# Reworking a nanobody against an HD/PDEase domain-containing protein

The target is an HD/PDEase domain-containing protein from Coprococcus.

Target sequence: MADMTLGKGVDDMVGPDVQVSERIQQAMDMAKAFHEGQMRRGNGGMKPYYDEHILGVYNILREECGITDEDILITALLHDTVEDTECTLDDIESAFGADIREQVRLLTRIQGEPFSVYARRLFSQGSYQTVIVKLADRLHNLRTIVYMPDVRWIQKKIKQSYTDILNPLPEAMRRIDGRYNEQIYMLADKIEEQILEVQRALNLKHS

Starting nanobody, numbered straight along the chain like the target: EVQLVESGGGVVQPGGSLRLSCVASRIIFSQRSFAWYRQTPGNQRDWLATIYKSGRTVYADSVKGRFTVSRDNAKNTVYLQMNSLRPEDTALYYCRDLRGGYWGQGTLVTVSS

The two are predicted to dock like this:
Amino acid sequence: MADMTLGKGVDDMVGPDVQVSERIQQAMDMAKAFHEGQMRRGNGGMKPYYDEHILGVYNILREECGITDEDILITALLHDTVEDTECTLDDIESAFGADIREQVRLLTRIQGEPFSVYARRLFSQGSYQTVIVKLADRLHNLRTIVYMPDVRWIQKKIKQSYTDILNPLPEAMRRIDGRYNEQIYMLADKIEEQILEVQRALNLKHS
Amino acid sequence: EVQLVESGGGVVQPGGSLRLSCVASRIIFSQRSFAWYRQTPGNQRDWLATIYKSGRTVYADSVKGRFTVSRDNAKNTVYLQMNSLRPEDTALYYCRDLRGGYWGQGTLVTVSS
């Protein structure tokens, strides 16, 4: 088993008592390595991007949705590597195969592309794996959005969540394999609940 | 599978310099990105620097200006030039292949008077 730690420490990408497969550990290691040096605003200030966002999305899928499907979990771990790092789709395919490469490709917004165009491509072409990862990604972003200082930007992301993610979701669900429909509905509900929490927090902050 | 061998560690005085090497095999080296890490006893590995396949580099704040990562594709080798060394730089140094997650055995650097 390949282990990033040569000392006596616990792997900081996984909790003390959690064991993951070699495939998932490989994806965690790859995502962490490519995201090194990247920071993201979180509770209490700036946090390493991998720890704050990448693991955040992974934990929503694994802990809240109960997902054990490794291809979904690996896709979640790698979903920002091509968008935010010099990791390439060829790197993804070499390590994890063409199917995961395609899911990551669909989750990758092209630089300068309007979000609506990106979302339309994702929801028209994505598998259940792509869709569920995007929903978990959006939920995590909405849970951490209150740490952003720009209220106009937050309101834009709320509108985007309805228009480009929740509204097209029913049509996408008619097209894709339904094996995770329950989890997809749960994530959509959590996104709506979180939007209400964000709006409530904004009203208190600015009333 | 990727094999990585670090070398060049040793004992140096504060303010001194060392150059570490990491020779990689069983890969197409020019298509891979690499990073250097270090580890002190009882602690997690700390990221120091990344060199991408493009040649672009990124550094941790703790070493910026003192350490330089470079690569020689003809020799399948990544280097870490360490200048202005401090006792705090005493550690086991590792290189890592970003795609495959492979690590070398490490090379020990001791900075002491």

Everything below about structure and binding is a model's prediction; nothing has been tested in an assay.

## CDR2 and CDR3 at Glu86, Asp91 and Asp29

What does S54Y/R99N do? In the starting design, which is the first working design, Ser54 in CDR2 hydrogen-bonds to the target's Glu86. Arg99 in CDR3 forms a salt bridge with the target's Asp91 and also contacts its Ser94. With both substitutions, predicted affinity falls sharply, and the working design stands. The model finds no reliable placement for the variant, so there are no new contacts to read. One likely factor is that Asn99 offers neither a charge for Asp91 nor much greasy surface.

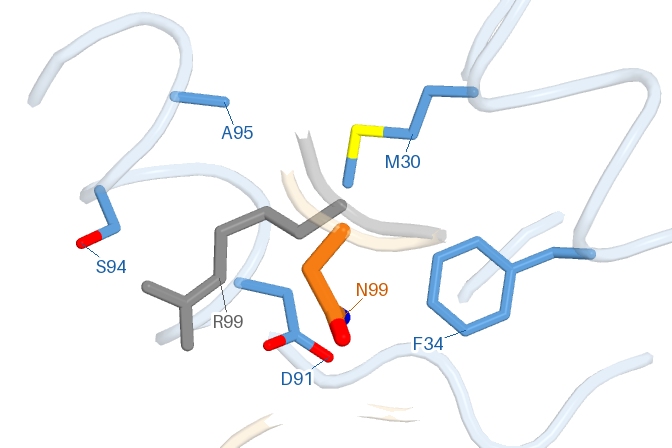
R99N near the target's Met30, Asp91 and Ser94 (blue), with the old side chain gray and the new one orange, superposed on the earlier pose. The close-ups each come from a single predicted structure, whose polar contacts are dashed; the text counts only contacts that most of the models share.

Can S33K/R56Y do better? Ser33 in CDR1 only grazes the target's Phe34, while Arg56 in CDR2 forms a salt bridge with the target's Glu86. The pair ranks far lower and is not carried forward. Again the binder has no dependable position on the target. Tyr56 carries no positive charge to pair with Glu86, which probably hurts, though Lys33 may share the blame.

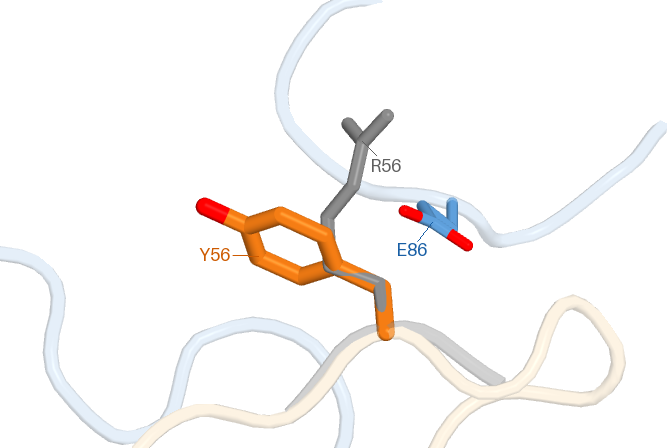
R56Y beside the target's Glu86, superposed on the earlier pose.

How does the interface respond to R96S/L98G? Both residues are in CDR3: Arg96 packs on the target's Asp29 and hydrogen-bonds to its backbone, and Leu98 packs on the target's Ala33 and Phe34. The modelled interface deteriorates badly, so the working design is kept. No trustworthy contacts remain. Both replacements are much smaller, and the lost contact surface is a plausible cause.

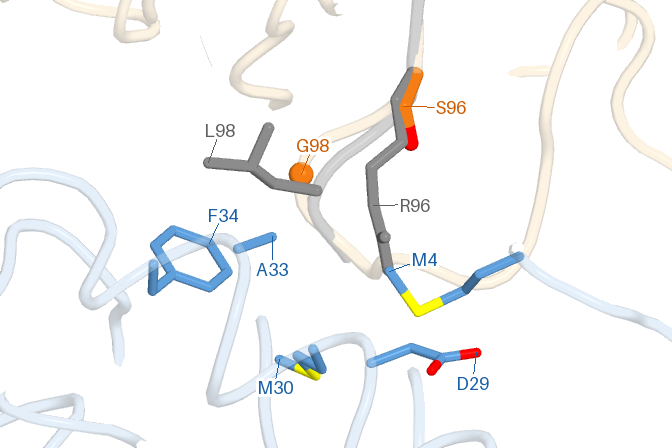
R96S and L98G near the target's Asp29, Ala33 and Phe34, superposed on the earlier pose.

## CDR1, Tyr52 and Leu98 around Phe34

Is the hydroxyl of Tyr52 dispensable? S33N/Y52F removes it, while also changing the Ser33 that lightly touches the target's Phe34. Tyr52, in CDR2, packs on the target's Phe34 and Glu86. The double variant is predicted to diminish binding greatly, and it is dropped. With no settled pose, the contacts cannot say whether the missing hydroxyl or the new Asn33 matters more.

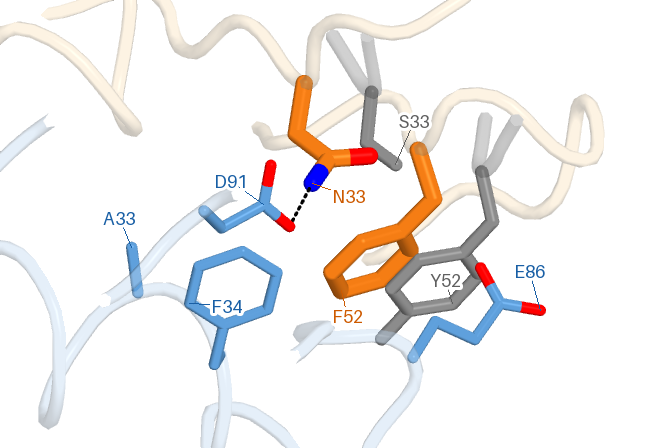
S33N and Y52F near the target's Phe34 and Glu86.

Would more bulk help here? S33L/L98Y enlarges both the Ser33 that brushes the target's Phe34 and the Leu98 that packs on the target's Ala33 and Phe34. The variant ranks far lower, leaving the working design in place. The model cannot seat it convincingly. The added size may not fit the space available, but the trial does not show which substitution is at fault.

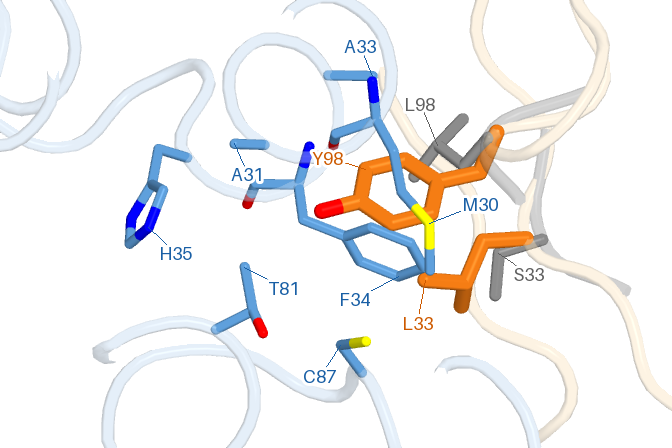
S33L and L98Y near the target's Ala33 and Phe34, superposed on the earlier pose.

What if Leu98 is left alone and S33N/R96S is tried? Ser33 still has only its slight contact with the target's Phe34, and Arg96 still holds the target's Asp29 through packing and a backbone hydrogen bond. Predicted affinity drops steeply, and neither substitution is kept. The variant's placement is too uncertain to yield contacts. Ser96 is probably too short to replace the arginine's contact.

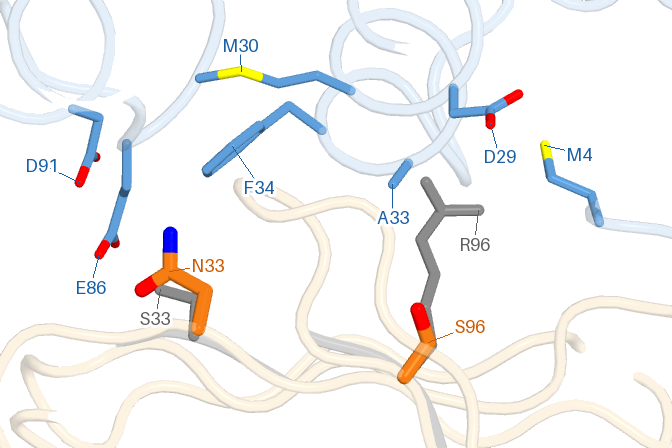
S33N and R96S near the target's Asp29 and Phe34, superposed on the earlier pose.

Can Y52K/R99G hold the same surface? Tyr52 packs on the target's Phe34 and Glu86; Arg99 pairs with the target's Asp91 and hydrogen-bonds to its Ser94. The modelled interface deteriorates severely, and the working design does not change. No contacts can be assigned with any assurance. Gly99 has no side chain to reach the target, and Lys52 gives up an aromatic ring; either loss could contribute.

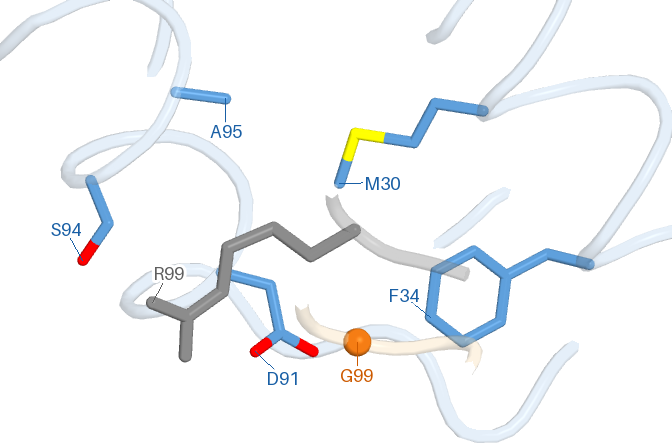
R99G near the target's Met30, Asp91 and Ser94.

Does Tyr52 need to be aromatic, or will any greasy side chain do? Y52L tests this alone, at the residue that packs on the target's Phe34 and Glu86. It ranks far lower, so Tyr52 stays. The predicted complex loses its clear arrangement. Because nothing else changes, the drop belongs to this substitution, and leucine's lack of a ring and hydroxyl is the likely reason.

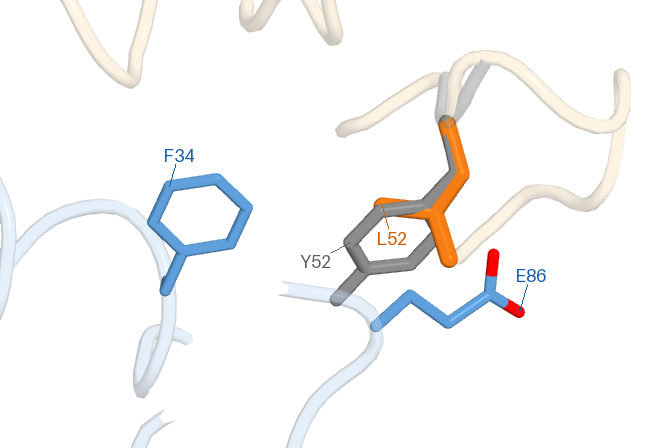
Y52L beside the target's Phe34 and Glu86, superposed on the earlier pose.

What follows from S33Y/K53G? Ser33 makes its faint contact with the target's Phe34, while Lys53 in CDR2 hydrogen-bonds to the target's Thr88 and forms a salt bridge with its Asp91. The pair is predicted to diminish binding by a wide margin and is set aside. No stable pose emerges. Gly53 cannot supply a charge for Asp91, a probable cost, although Tyr33 is not cleared.

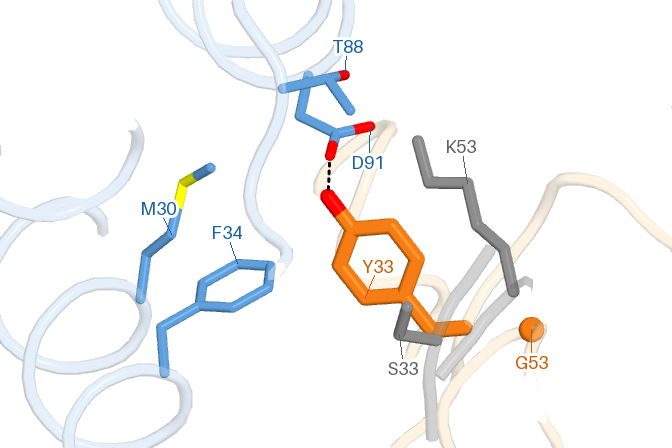
S33Y and K53G near the target's Phe34, Thr88 and Asp91.

How much depends on Leu98 by itself? L98T changes only this residue, which packs on the target's Ala33 and Phe34. Predicted affinity falls a long way, and Leu98 is retained. The model gives no firm binding position. Threonine is smaller and more polar, so it likely covers this greasy patch less well.

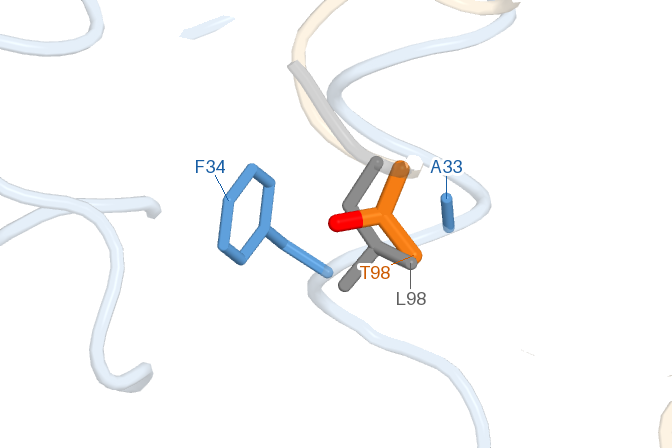
L98T beside the target's Ala33 and Phe34, superposed on the earlier pose.

## The acidic edge: Glu86 and Asp91

What does S54D/R56T do beside an acidic residue? Ser54 hydrogen-bonds to the target's Glu86, and Arg56 forms a salt bridge with that same glutamate. The variant ranks far lower, and the working design continues unaltered. Its pose is unresolved. Together the substitutions add a negative charge and remove a positive one near Glu86, which probably disfavors binding.

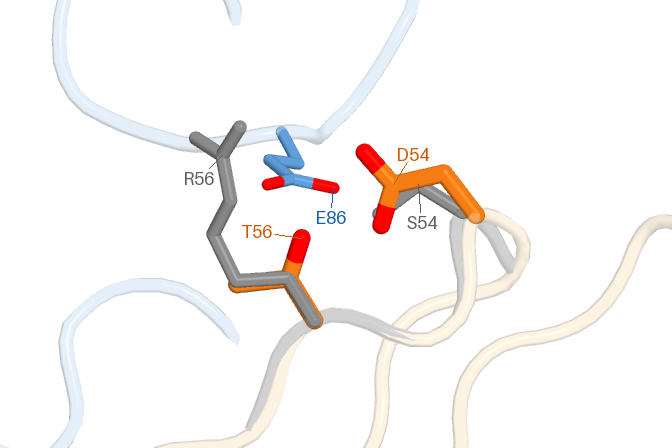
S54D and R56T beside the target's Glu86, superposed on the earlier pose.

Can R56K/R99L improve on two arginines? Arg56 forms its salt bridge with the target's Glu86; Arg99 forms one with the target's Asp91 and also contacts its Ser94. The modelled interface improves, and both substitutions enter the working design. Lys56 keeps the salt bridge and also packs on Glu86, while Leu99 packs on the target's Met30 and Asp91. Leucine's greasy surface plausibly suits Met30, but the two effects are not separated.

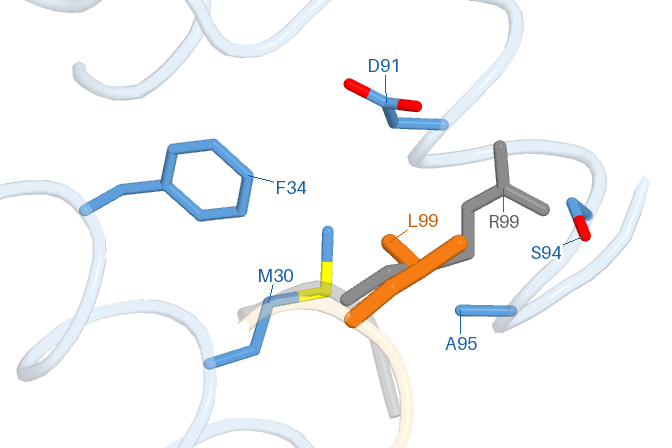
R99L near the target's Met30, Asp91 and Ser94.

Does S33N/R96A fare differently in this new background? Ser33 still grazes the target's Phe34, and Arg96 now has only light contact with the target's Asp29. Predicted affinity falls sharply, so both original residues remain. The binder shifts: Asn33 packs on Phe34, but Ala96 has no lasting contact. Alanine's small size may explain that loss, though not necessarily the whole drop.

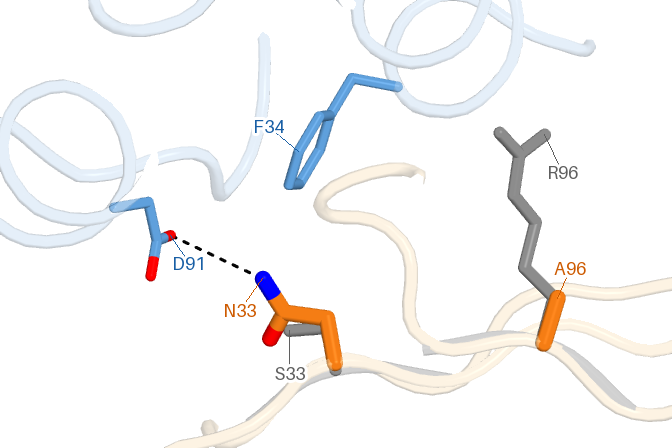
S33N and R96A near the target's Phe34 and Asp91, with the old binder superposed on the new pose.

## The greasy patch: Met30, Ala33 and Phe34

Can flexible methionines stand in at two central positions? Y52M/L98M replaces a Tyr52 that packs on the target's Phe34 and Glu86 and hydrogen-bonds to the Phe34 backbone, and a Leu98 that packs on the target's Ala33 and Phe34. The variant ranks lower, and the working design is unchanged. Both methionines keep the packing, and Leu99 gains contact with Phe34. Methionine has no hydroxyl, however, so the lost hydrogen bond is a reasonable suspect.

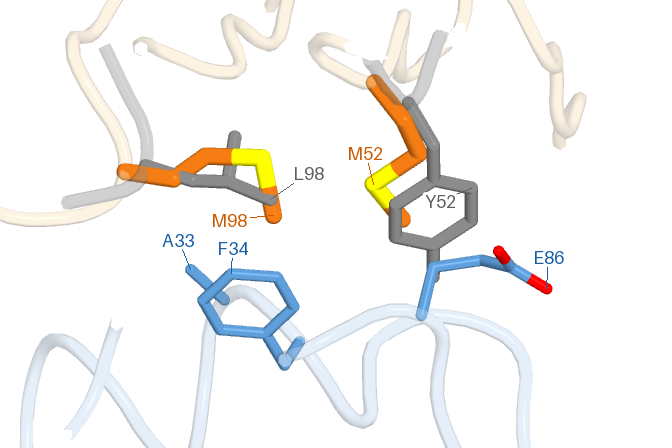
Y52M and L98M near the target's Ala33, Phe34 and Glu86.

What about S54N/L99N? Ser54 now only skims the target's Glu86, and Leu99 packs on the target's Met30 and Asp91. This pair is predicted to diminish binding heavily, so it goes no further. The model offers no credible pose. Polar Asn99 is probably a poorer partner for Met30, but Asn54 changes at the same time.

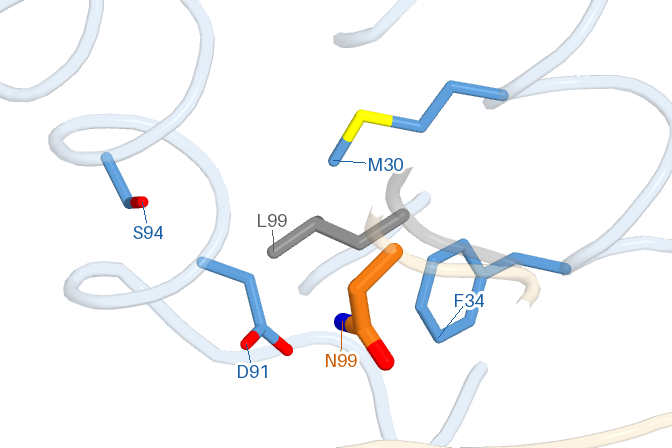
L99N near the target's Met30, Phe34 and Asp91, superposed on the earlier pose.

## Outer contacts: Glu36, Glu86 and Ala33

Is there anything to gain from Q31E/V58H? Gln31 in CDR1 and Val58 in CDR2 make only marginal contact, with the target's Asp91 and Glu36 respectively. Predicted affinity rises, and both substitutions are carried forward. His58 now hydrogen-bonds to the backbone of Glu36, while Glu31 touches Asp91 as lightly as before. The new polar contact may help, but the gain belongs to the pair.

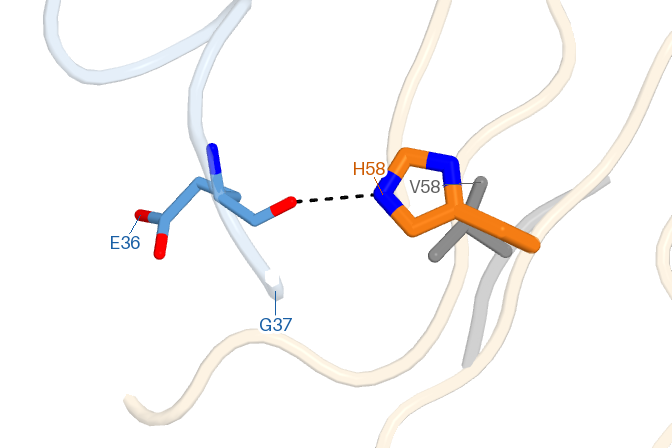
V58H near the target's Glu36 and Gly37.

Could an aromatic residue replace Lys56? K56Y asks this alone, where lysine packs on the target's Glu86 and forms a salt bridge with it. The modelled interface deteriorates, and Lys56 stays. In a different pose, Tyr56 packs on the target's Phe34 and Glu86 and hydrogen-bonds to Glu86. That contact lacks lysine's positive charge, which likely counts against it.

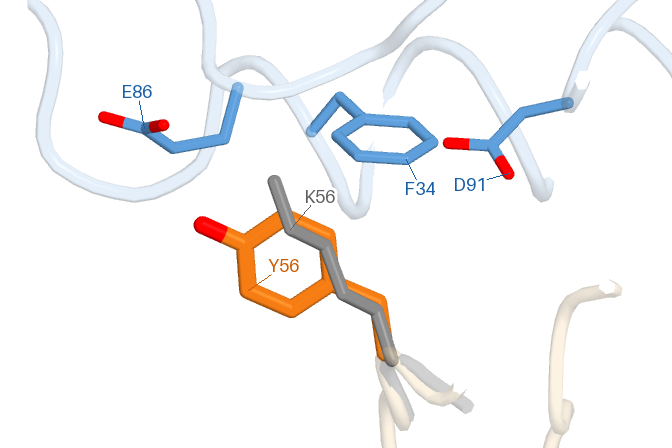
K56Y near the target's Phe34, Glu86 and Asp91, with the old binder superposed on the new pose.

And if Arg96 becomes aromatic? R96F is a single substitution at a residue that lightly touches the target's Asp29 and Ala33. It ranks higher and joins the working design. The pose shifts, Phe96 packs on Ala33, and the backbone of Leu99 gains a hydrogen bond to the target's Gln26. A large greasy ring plausibly suits Ala33 better than a charged chain does.

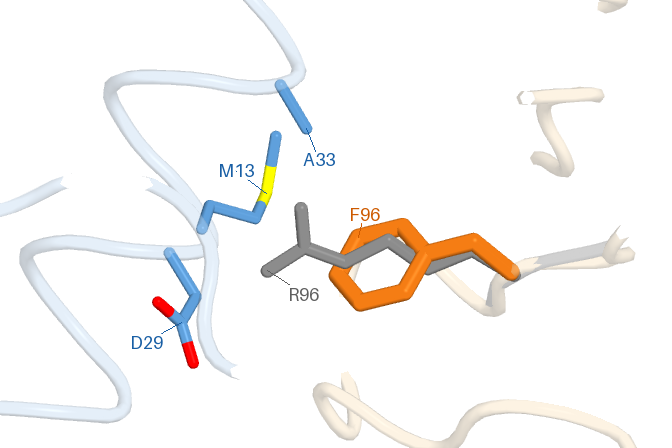
R96F near the target's Asp29 and Ala33, with the old binder superposed on the new pose.

## What this target wants from a binder

The best design is the start plus Q31E/R56K/V58H/R96F/R99L, and it ranks far higher than the start.

Final nanobody: EVQLVESGGGVVQPGGSLRLSCVASRIIFSERSFAWYRQTPGNQRDWLATIYKSGKTHYADSVKGRFTVSRDNAKNTVYLQMNSLRPEDTALYYCFDLLGGYWGQGTLVTVSS

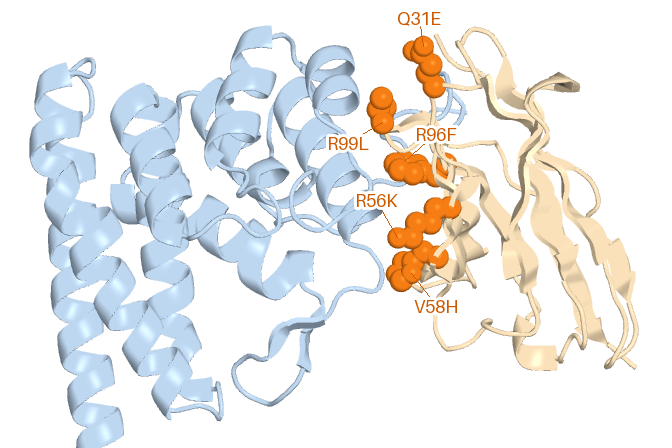
The whole final complex, with the target pale blue, the binder pale orange and the side chains that differ from the start shown as orange spheres.

The predictions favor a greasy CDR3 against the target's Met30, Ala33 and Phe34. Leu98 is the firmest case: threonine alone ranks far lower, and no paired replacement helps. Phe96 improves on arginine by itself, whereas serine and alanine fail in pairs. Leu99 looks favorable, but it arrived with Lys56; asparagine and glycine there fail only in company.

In CDR2, the predictions favor Tyr52 against Phe34 and Glu86, since leucine alone is far worse. They also favor a positive charge at position 56 facing Glu86: tyrosine alone ranks below lysine. Lys53, which reaches Thr88 and Asp91, is best kept, though its only replacement, glycine, came with another change. His58 is promising at Glu36, with credit shared with Glu31.

Ser33 and Ser54 are sensible to leave alone, because every variant changing either ranks far lower, always alongside a second substitution. Tyr37 and Trp47 at Glu36, and Tyr102 and Trp103 near the target's Gly7, also contribute modelled contacts, but no trial changes them. The main things to avoid are small or polar residues against the greasy patch and the loss of positive charge beside Glu86.